The target is an alpha beta hydrolase superfamily enzyme from Lactobacillus hamsteri.

Target sequence: MATRYANNIKNRHLKGIFFLGAYADEKGNLSNKNISALSIVASRDGVLNWDKYKANKKYLPADTKFEIIKGGNHGGFGSYGPQKGDRTATISNRMQQNMIAKRLIAWLNSIN

Starting minibinder: MSSAESSRILEELARLILQLVDEAPKISVEEIEERLEEFLDENDLDFDVKVVKRRRGDHYDYEFEFEEK

The predicted pose of the binder on its target:
Amino acid sequence: MATRYANNIKNRHLKGIFFLGAYADEKGNLSNKNISALSIVASRDGVLNWDKYKANKKYLPADTKFEIIKGGNHGGFGSYGPQKGDRTATISNRMQQNMIAKRLIAWLNSIN
Amino acid sequence: MSSAESSRILEELARLILQLVDEAPKISVEEIEERLEEFLDENDLDFDVKVVKRRRGDHYDYEFEFEEK
């Protein structure tokens, strides 16, 4: 009872959430929340668990923006550094960063 | 604040986020949050930001949650 009530109160403040080279999971299920979500992944990401990425889309609101940066890889998001198993990007890191920024700017404007 | 000024500030915020994501392995979640909150406060943006660090096997994922002040 108390834990469920506290979780509901916590979620009333959330306005938006975004993921870079990542995905939601069942414990963070937001599918029924009135929030704006943005998911950006890279088509050559060799680190991301693509099966979970696809399966876990259901944990985000139906109007979530799912964006794929064609030619980018996991390392092009920056937060992960070089990682074993990643694929070689076919676009420059600068181009990937600019493509990510464009999506973030548009999304931030939509929730401001 | 004008619409053009607001747009420029959000562009700066997006670039700061990307910079902090690049630095994330070297700094704490609390430092990331602190830098973002300072930017938001300095520019009168009506958000609080929480950063959630999640372990995914050999690496970490970062979630950026925007809350009403």

Every structure and outcome here is computed by prediction, with no binding ever measured.

What happens when Ile17 to Val and Val21 to Ile are made in the binder's first helix? Against the starting design, which serves as the reference, the pair is predicted to be damaging. Val17 still touches target Phe18 and Ile21 settles against target Leu20, but binder Phe47 and Phe66 lose contact with target Asn112 and Ile111, respectively. The reference stays.

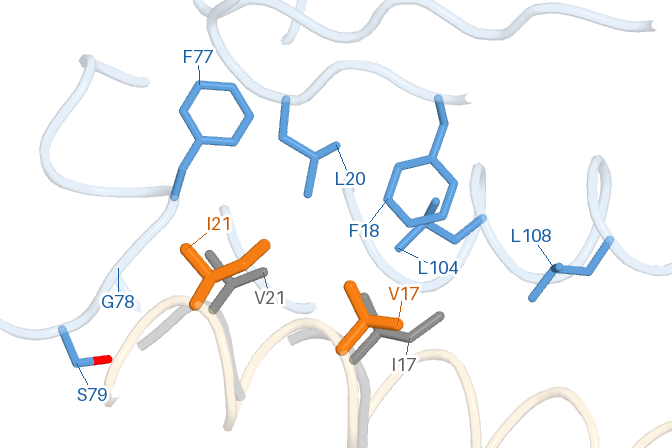
Ile17 to Val and Val21 to Ile near target Phe18, Leu20 and Phe77, with old side chains gray, new ones orange and target residues blue. Here and below, any dashes link polar atoms that lie close in one sampled model; the text goes by what most predictions agree on, which may be fewer bonds.

How do Leu10 to Thr and Val21 to Leu fare in the same helix? This mutant is predicted to be damaging. Thr10 keeps leucine's neighbors, target Leu108 and Asn109, hydrogen bonds to the latter and adds Ile105, while Leu21 only grazes the target, as valine did. The cost may lie elsewhere, since binder Phe47 and Phe66 both leave target Ile111.

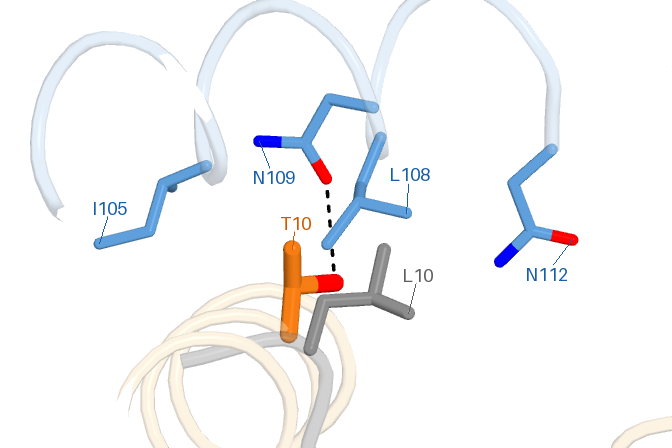
Leu10 to Thr beside target Ile105, Leu108 and Asn109.

What about Arg56 to Lys in the binder's first strand, with Phe64 to Glu in its second? The prediction is that they are severely damaging. Lys56 gives up arginine's hold on target Tyr23 and its salt bridge to Asp25. Glu64 still touches target Phe18, but the backbone hydrogen bond between them is gone, and a charge is probably a poor partner for that ring.

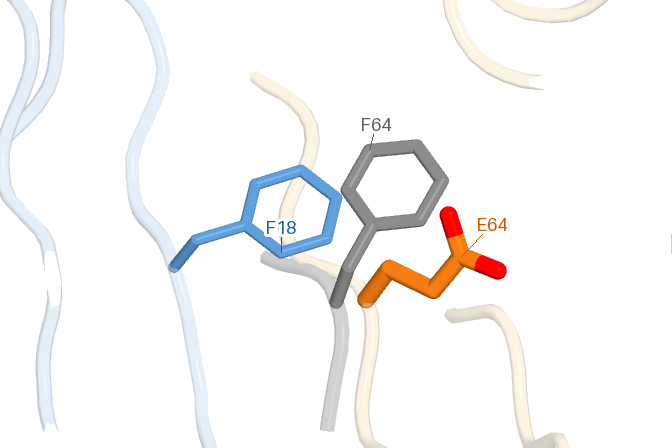
Phe64 to Glu beside target Phe18.

What follows from Ile17 to Val in the helix and Phe66 to Asp in the second strand? The combination is predicted to be highly damaging, and the binder cannot be placed reliably. Phe66 lay among target Phe18, Trp107, Leu108 and Ile111, a hydrophobic pocket where a carboxylate would be costly to bury. Val17 appeared earlier with milder harm, so Asp66 is the likelier cause.

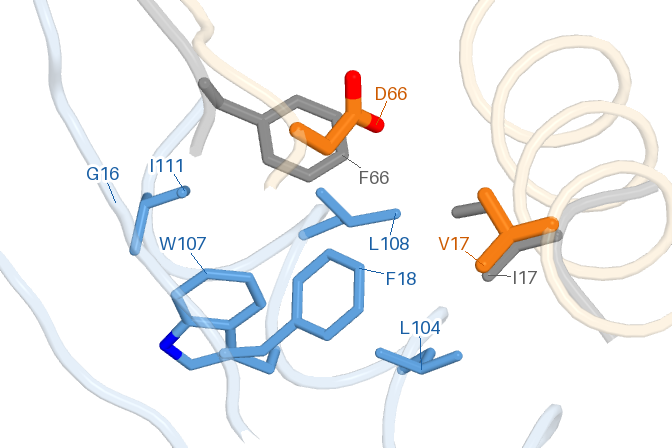
Phe66 to Asp and Ile17 to Val near target Phe18, Trp107, Leu108 and Ile111.

How does the binder's helix respond to Leu10 to Met and Leu18 to Phe? These mutations are predicted to be very damaging. Met10 retains its target contacts and adds Asn112. Phe18 stays against target Ile100 and Ala101 but trades Leu104 for the polar Gln97, suggesting that a rigid ring fits this patch less well than leucine.

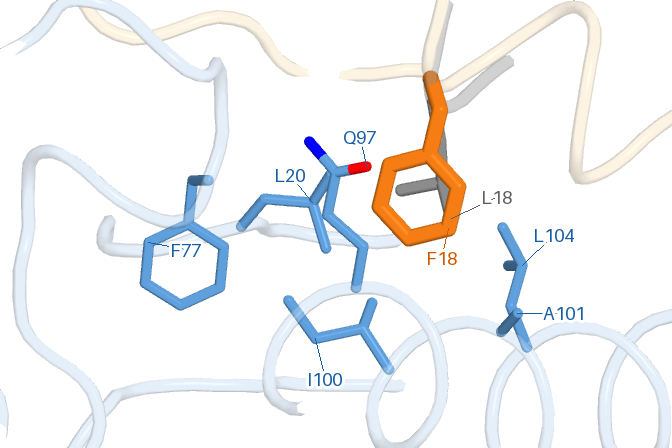
Leu18 to Phe beside target Gln97, Ile100, Ala101 and Leu104.

What comes of Val21 to Thr in the helix and His59 to Leu in the second strand? Together they are predicted to be damaging. Thr21 gains hydrogen bonds with target Phe77 and Tyr80, where valine was only loosely in touch, and Leu59 rests on target Val47 as histidine did. These contacts do not explain the decline.

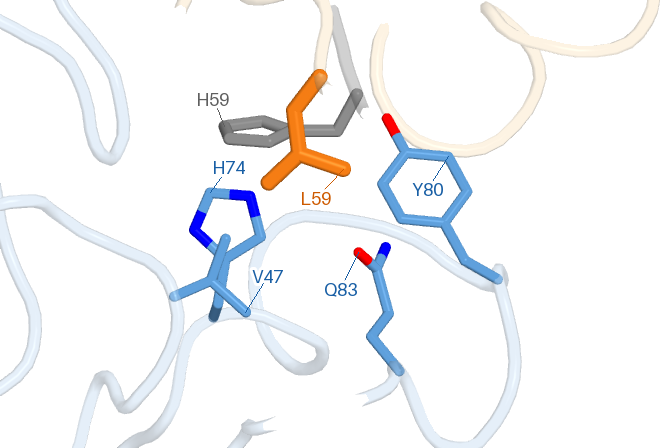
His59 to Leu near target Val47, His74, Tyr80 and Gln83.

What do Phe64 to Arg and Glu67 to Met do in the second strand? The mutant is predicted to be strongly damaging. Arg64 keeps the backbone bond and contact with target Phe18, and Met67 extends from target Leu14 to Arg12 and His13. However, binder Phe47 leaves target Lys15 and Ile111. Losing the ring at 64 may matter more than the surviving contacts suggest.

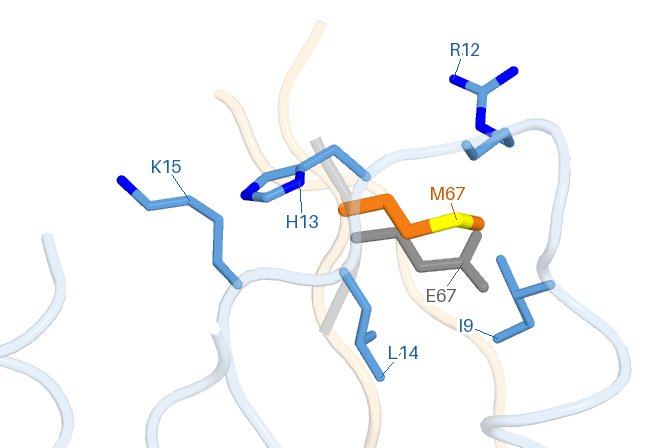
Glu67 to Met beside target Arg12, His13 and Leu14.

How about Arg15 to Ala in the helix, with Phe64 to Leu in the second strand? Predictions mark this pair as severely damaging. Ala15 loses arginine's hydrogen bond to target Asn98 and its contact with Ala101. Leu64 preserves the backbone bond and still meets target Phe18, though an aliphatic side chain may be no substitute for ring-to-ring packing.

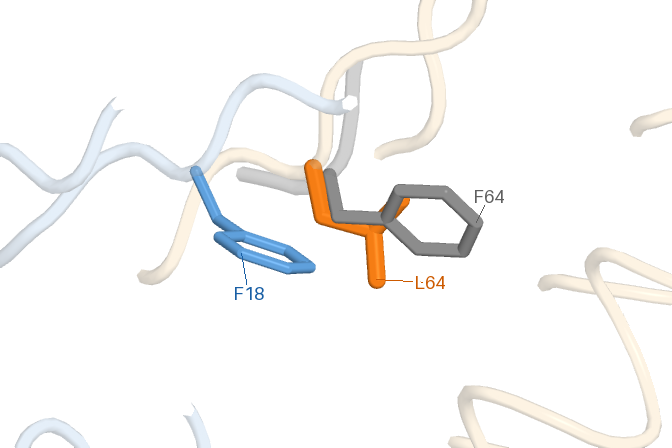
Phe64 to Leu beside target Phe18.

What is the effect of Arg56 to His and Glu63 to Asp in the binder's strands? It is predicted to be damaging. His56 still touches target Tyr23, but without the hydrogen bond or the salt bridge to Asp25. Asp63 keeps target Phe19 and loses Ile17. Both side chains are shorter, which may account for the thinner contact.

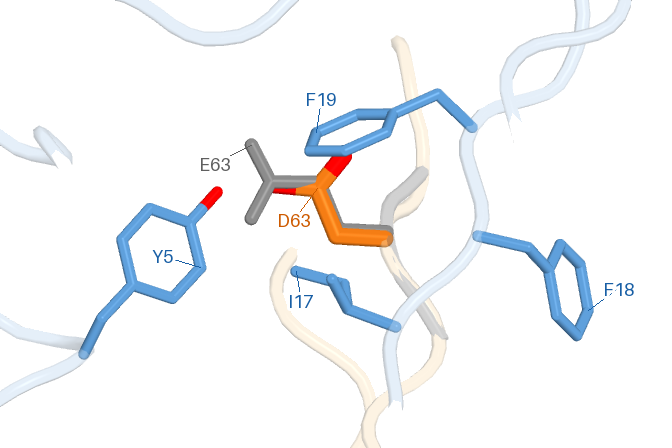
Glu63 to Asp beside target Ile17 and Phe19.

What happens with Phe66 to Trp and Glu67 to Tyr, neighbors in the second strand? They are predicted to be advantageous. Trp66 keeps the backbone bonds to target Lys15 and Gly16 and occupies the same hydrophobic pocket with a larger ring. Tyr67 spreads from target Leu14 across Ile9, Arg12 and His13. Broader aromatic packing plausibly helps, though either mutation could be responsible. This mutant becomes the reference.

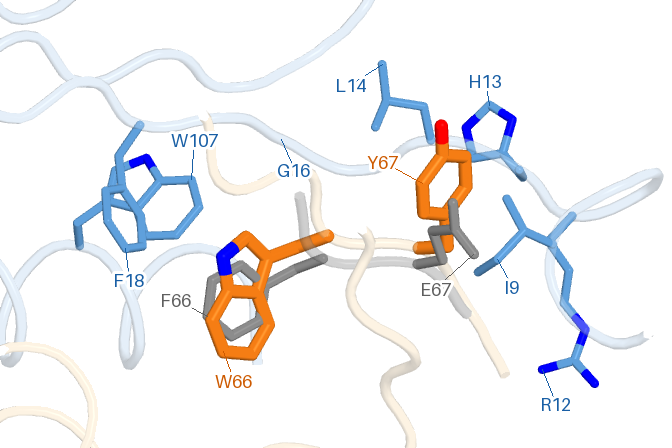
Phe66 to Trp and Glu67 to Tyr near target Arg12, His13, Leu14, Phe18 and Trp107.

What about His59 to Leu and Tyr62 to Phe, earlier in that strand? This pair is predicted to be advantageous. Leu59 moves from target Val47 to His74, Gly75, Tyr80 and Gln83. Where Tyr62 only brushed target Tyr80, Phe62 makes a backbone hydrogen bond with Leu20, extending the strand pairing. Binder Tyr60 and Val21 gain bonds to target His74 and Tyr80, respectively, although Arg56 releases Tyr23. Leu59 did not shift this way alongside Thr21, so its new seat may depend on Phe62. Both mutations join the reference.

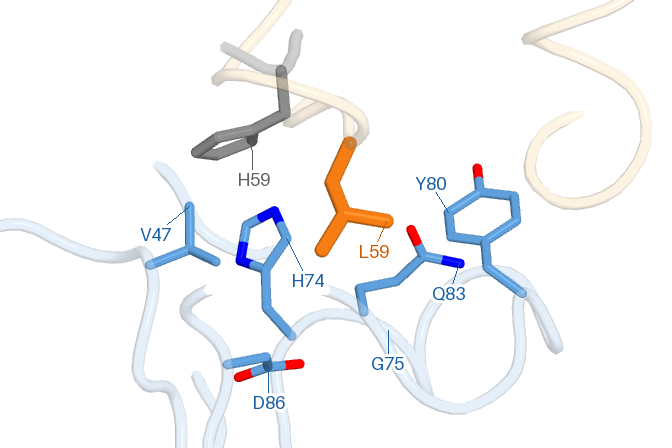
His59 to Leu near target Val47, His74, Tyr80 and Gln83, with the old binder laid onto the new pose.

How do Leu10 to Phe and Arg15 to Lys fare in the helix? They are predicted to be tolerated, leaving the outcome about level and the reference unchanged. Phe10 holds target Leu108 and Asn109 and adds Asn112, while Lys15 lets go of Asn98 and Ala101. Arginine's contacts thus seem dispensable, which points toward Leu64 in the earlier Ala15 mutant.

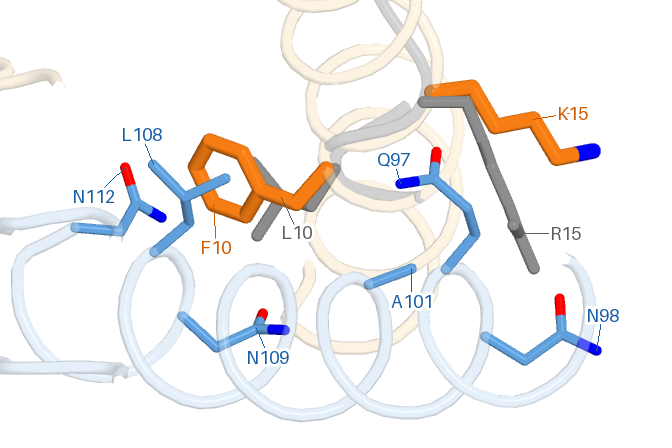
Leu10 to Phe and Arg15 to Lys near target Asn98, Ala101, Leu108 and Asn112.

What follows from Phe62 to Leu and Glu68 to Met in the second strand? The result is predicted to be very damaging. Leu62 loses the backbone bond to target Leu20. Met68 still touches target Lys15, but lacks the backbone bond to His13 and any complementary charge. Binder Tyr60 also loses its bond to target His74, so the pairing appears to fray at both ends.

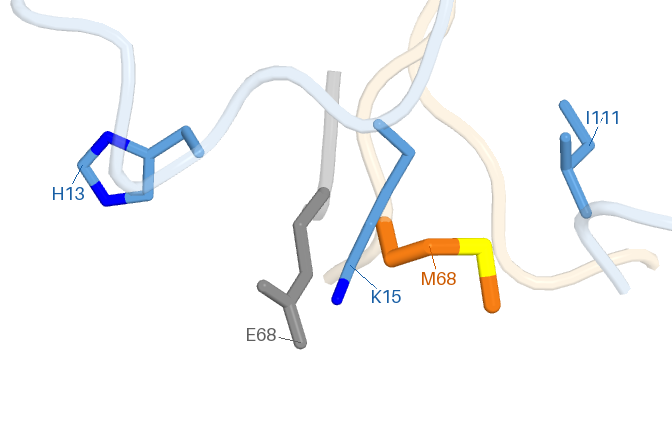
Glu68 to Met beside target His13 and Lys15.

And Tyr60 to Thr with Tyr67 to Trp, in the same strand? This mutant is predicted to be highly damaging. Trp67 covers target Arg12, His13 and Leu14 as tyrosine did. Thr60 loses the bond to target His74, and binder Leu59 slips from target Tyr80 and Gln83 back toward Val47. The tyrosine at 60 may help hold this end in place.

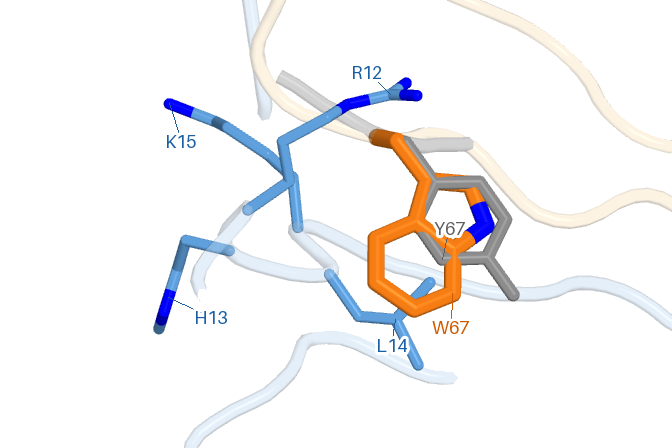
Tyr67 to Trp beside target Arg12, His13 and Leu14.

What do Leu18 to Asn in the helix and Phe64 to Lys in the second strand bring? They are predicted to be severely damaging, with no trustworthy arrangement of the complex. Leu18 sat against target Gln97, Ile100, Ala101 and Leu104, and Phe64 against target Phe18. Both mutations put polar groups on largely nonpolar surfaces, and either could undo the interface.

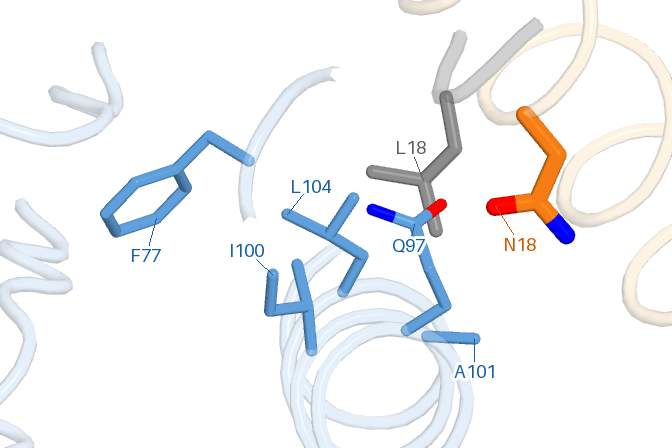
Leu18 to Asn near target Ile100, Ala101 and Leu104, with the mutant laid onto the reference pose.

How does the second strand take Asp61 to Ser and Trp66 to Leu? The prediction classes them as damaging. Ser61 keeps target Ala22 but loses Gly21. Leu66 retains its backbone bonds and touches target Trp107, yet no longer reaches Gly16, Phe18, Leu108 or Ile111. It probably underfills the pocket.

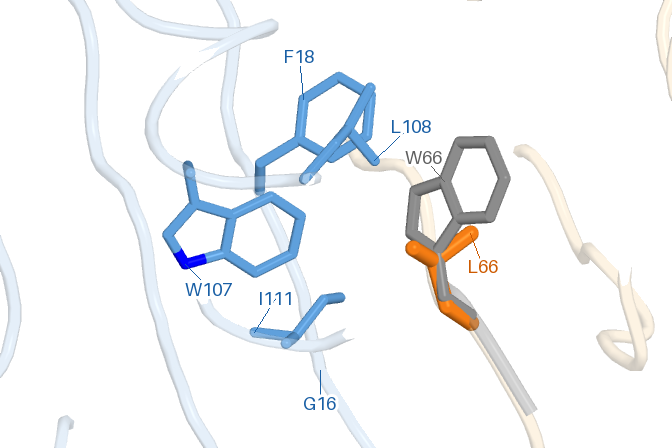
Trp66 to Leu among target Phe18, Trp107, Leu108 and Ile111.

What comes of Ala14 to Ser and Asp22 to Gly in the helix? They are predicted to be tolerated, with no clear gain, so the reference stays. Where alanine touched target Ile105, Ser14 hydrogen bonds to its backbone and meets Ala101 and Leu104. Gly22 only skims target Gly78, which aspartate lay against. The small gains and losses may cancel.

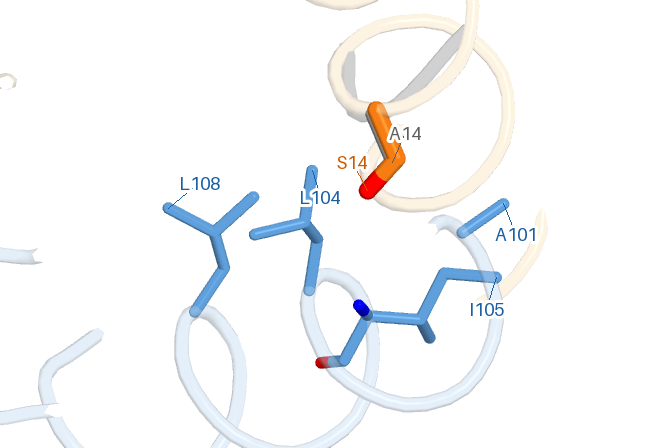
Ala14 to Ser beside target Ala101, Leu104 and Ile105.

Which design comes out best? It is the reference carrying His59 to Leu, Tyr62 to Phe, Phe66 to Trp and Glu67 to Tyr, predicted to be far better than the start and modelled with a confident interface.

Final sequence: MSSAESSRILEELARLILQLVDEAPKISVEEIEERLEEFLDENDLDFDVKVVKRRRGDLYDFEFEWYEK

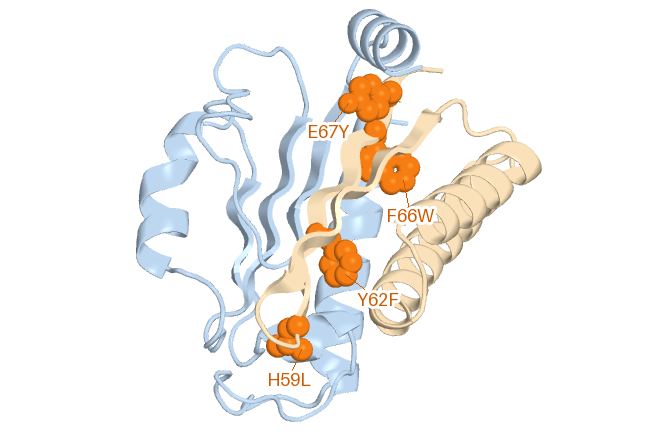
The final complex, with the target pale blue, the binder pale orange and side chains that differ from the start as orange spheres.

What does this target want from a binder? The predictions favor a strand whose backbone pairs with the target from His13 to Leu20, through binder positions 62, 64, 66 and 68. They favor phenylalanine at 62 and 64, a large aromatic at 66 for the pocket by target Phe18 and Trp107, and tyrosine at 67 over target Arg12 to Leu14. Leu59 and Tyr60 suit the region around target His74, while Leu18 suits the patch at target Ile100 and Leu104. Binder positions 10, 14, 15 and 22 accept some change.

The predictions disfavor charged or polar side chains at binder positions 18, 64 and 66, a ring at 18, smaller residues at 60, 62, 64 and 66, and anything that shortens the strand pairing. Because the mutations came in pairs, each preference for a single position remains an inference.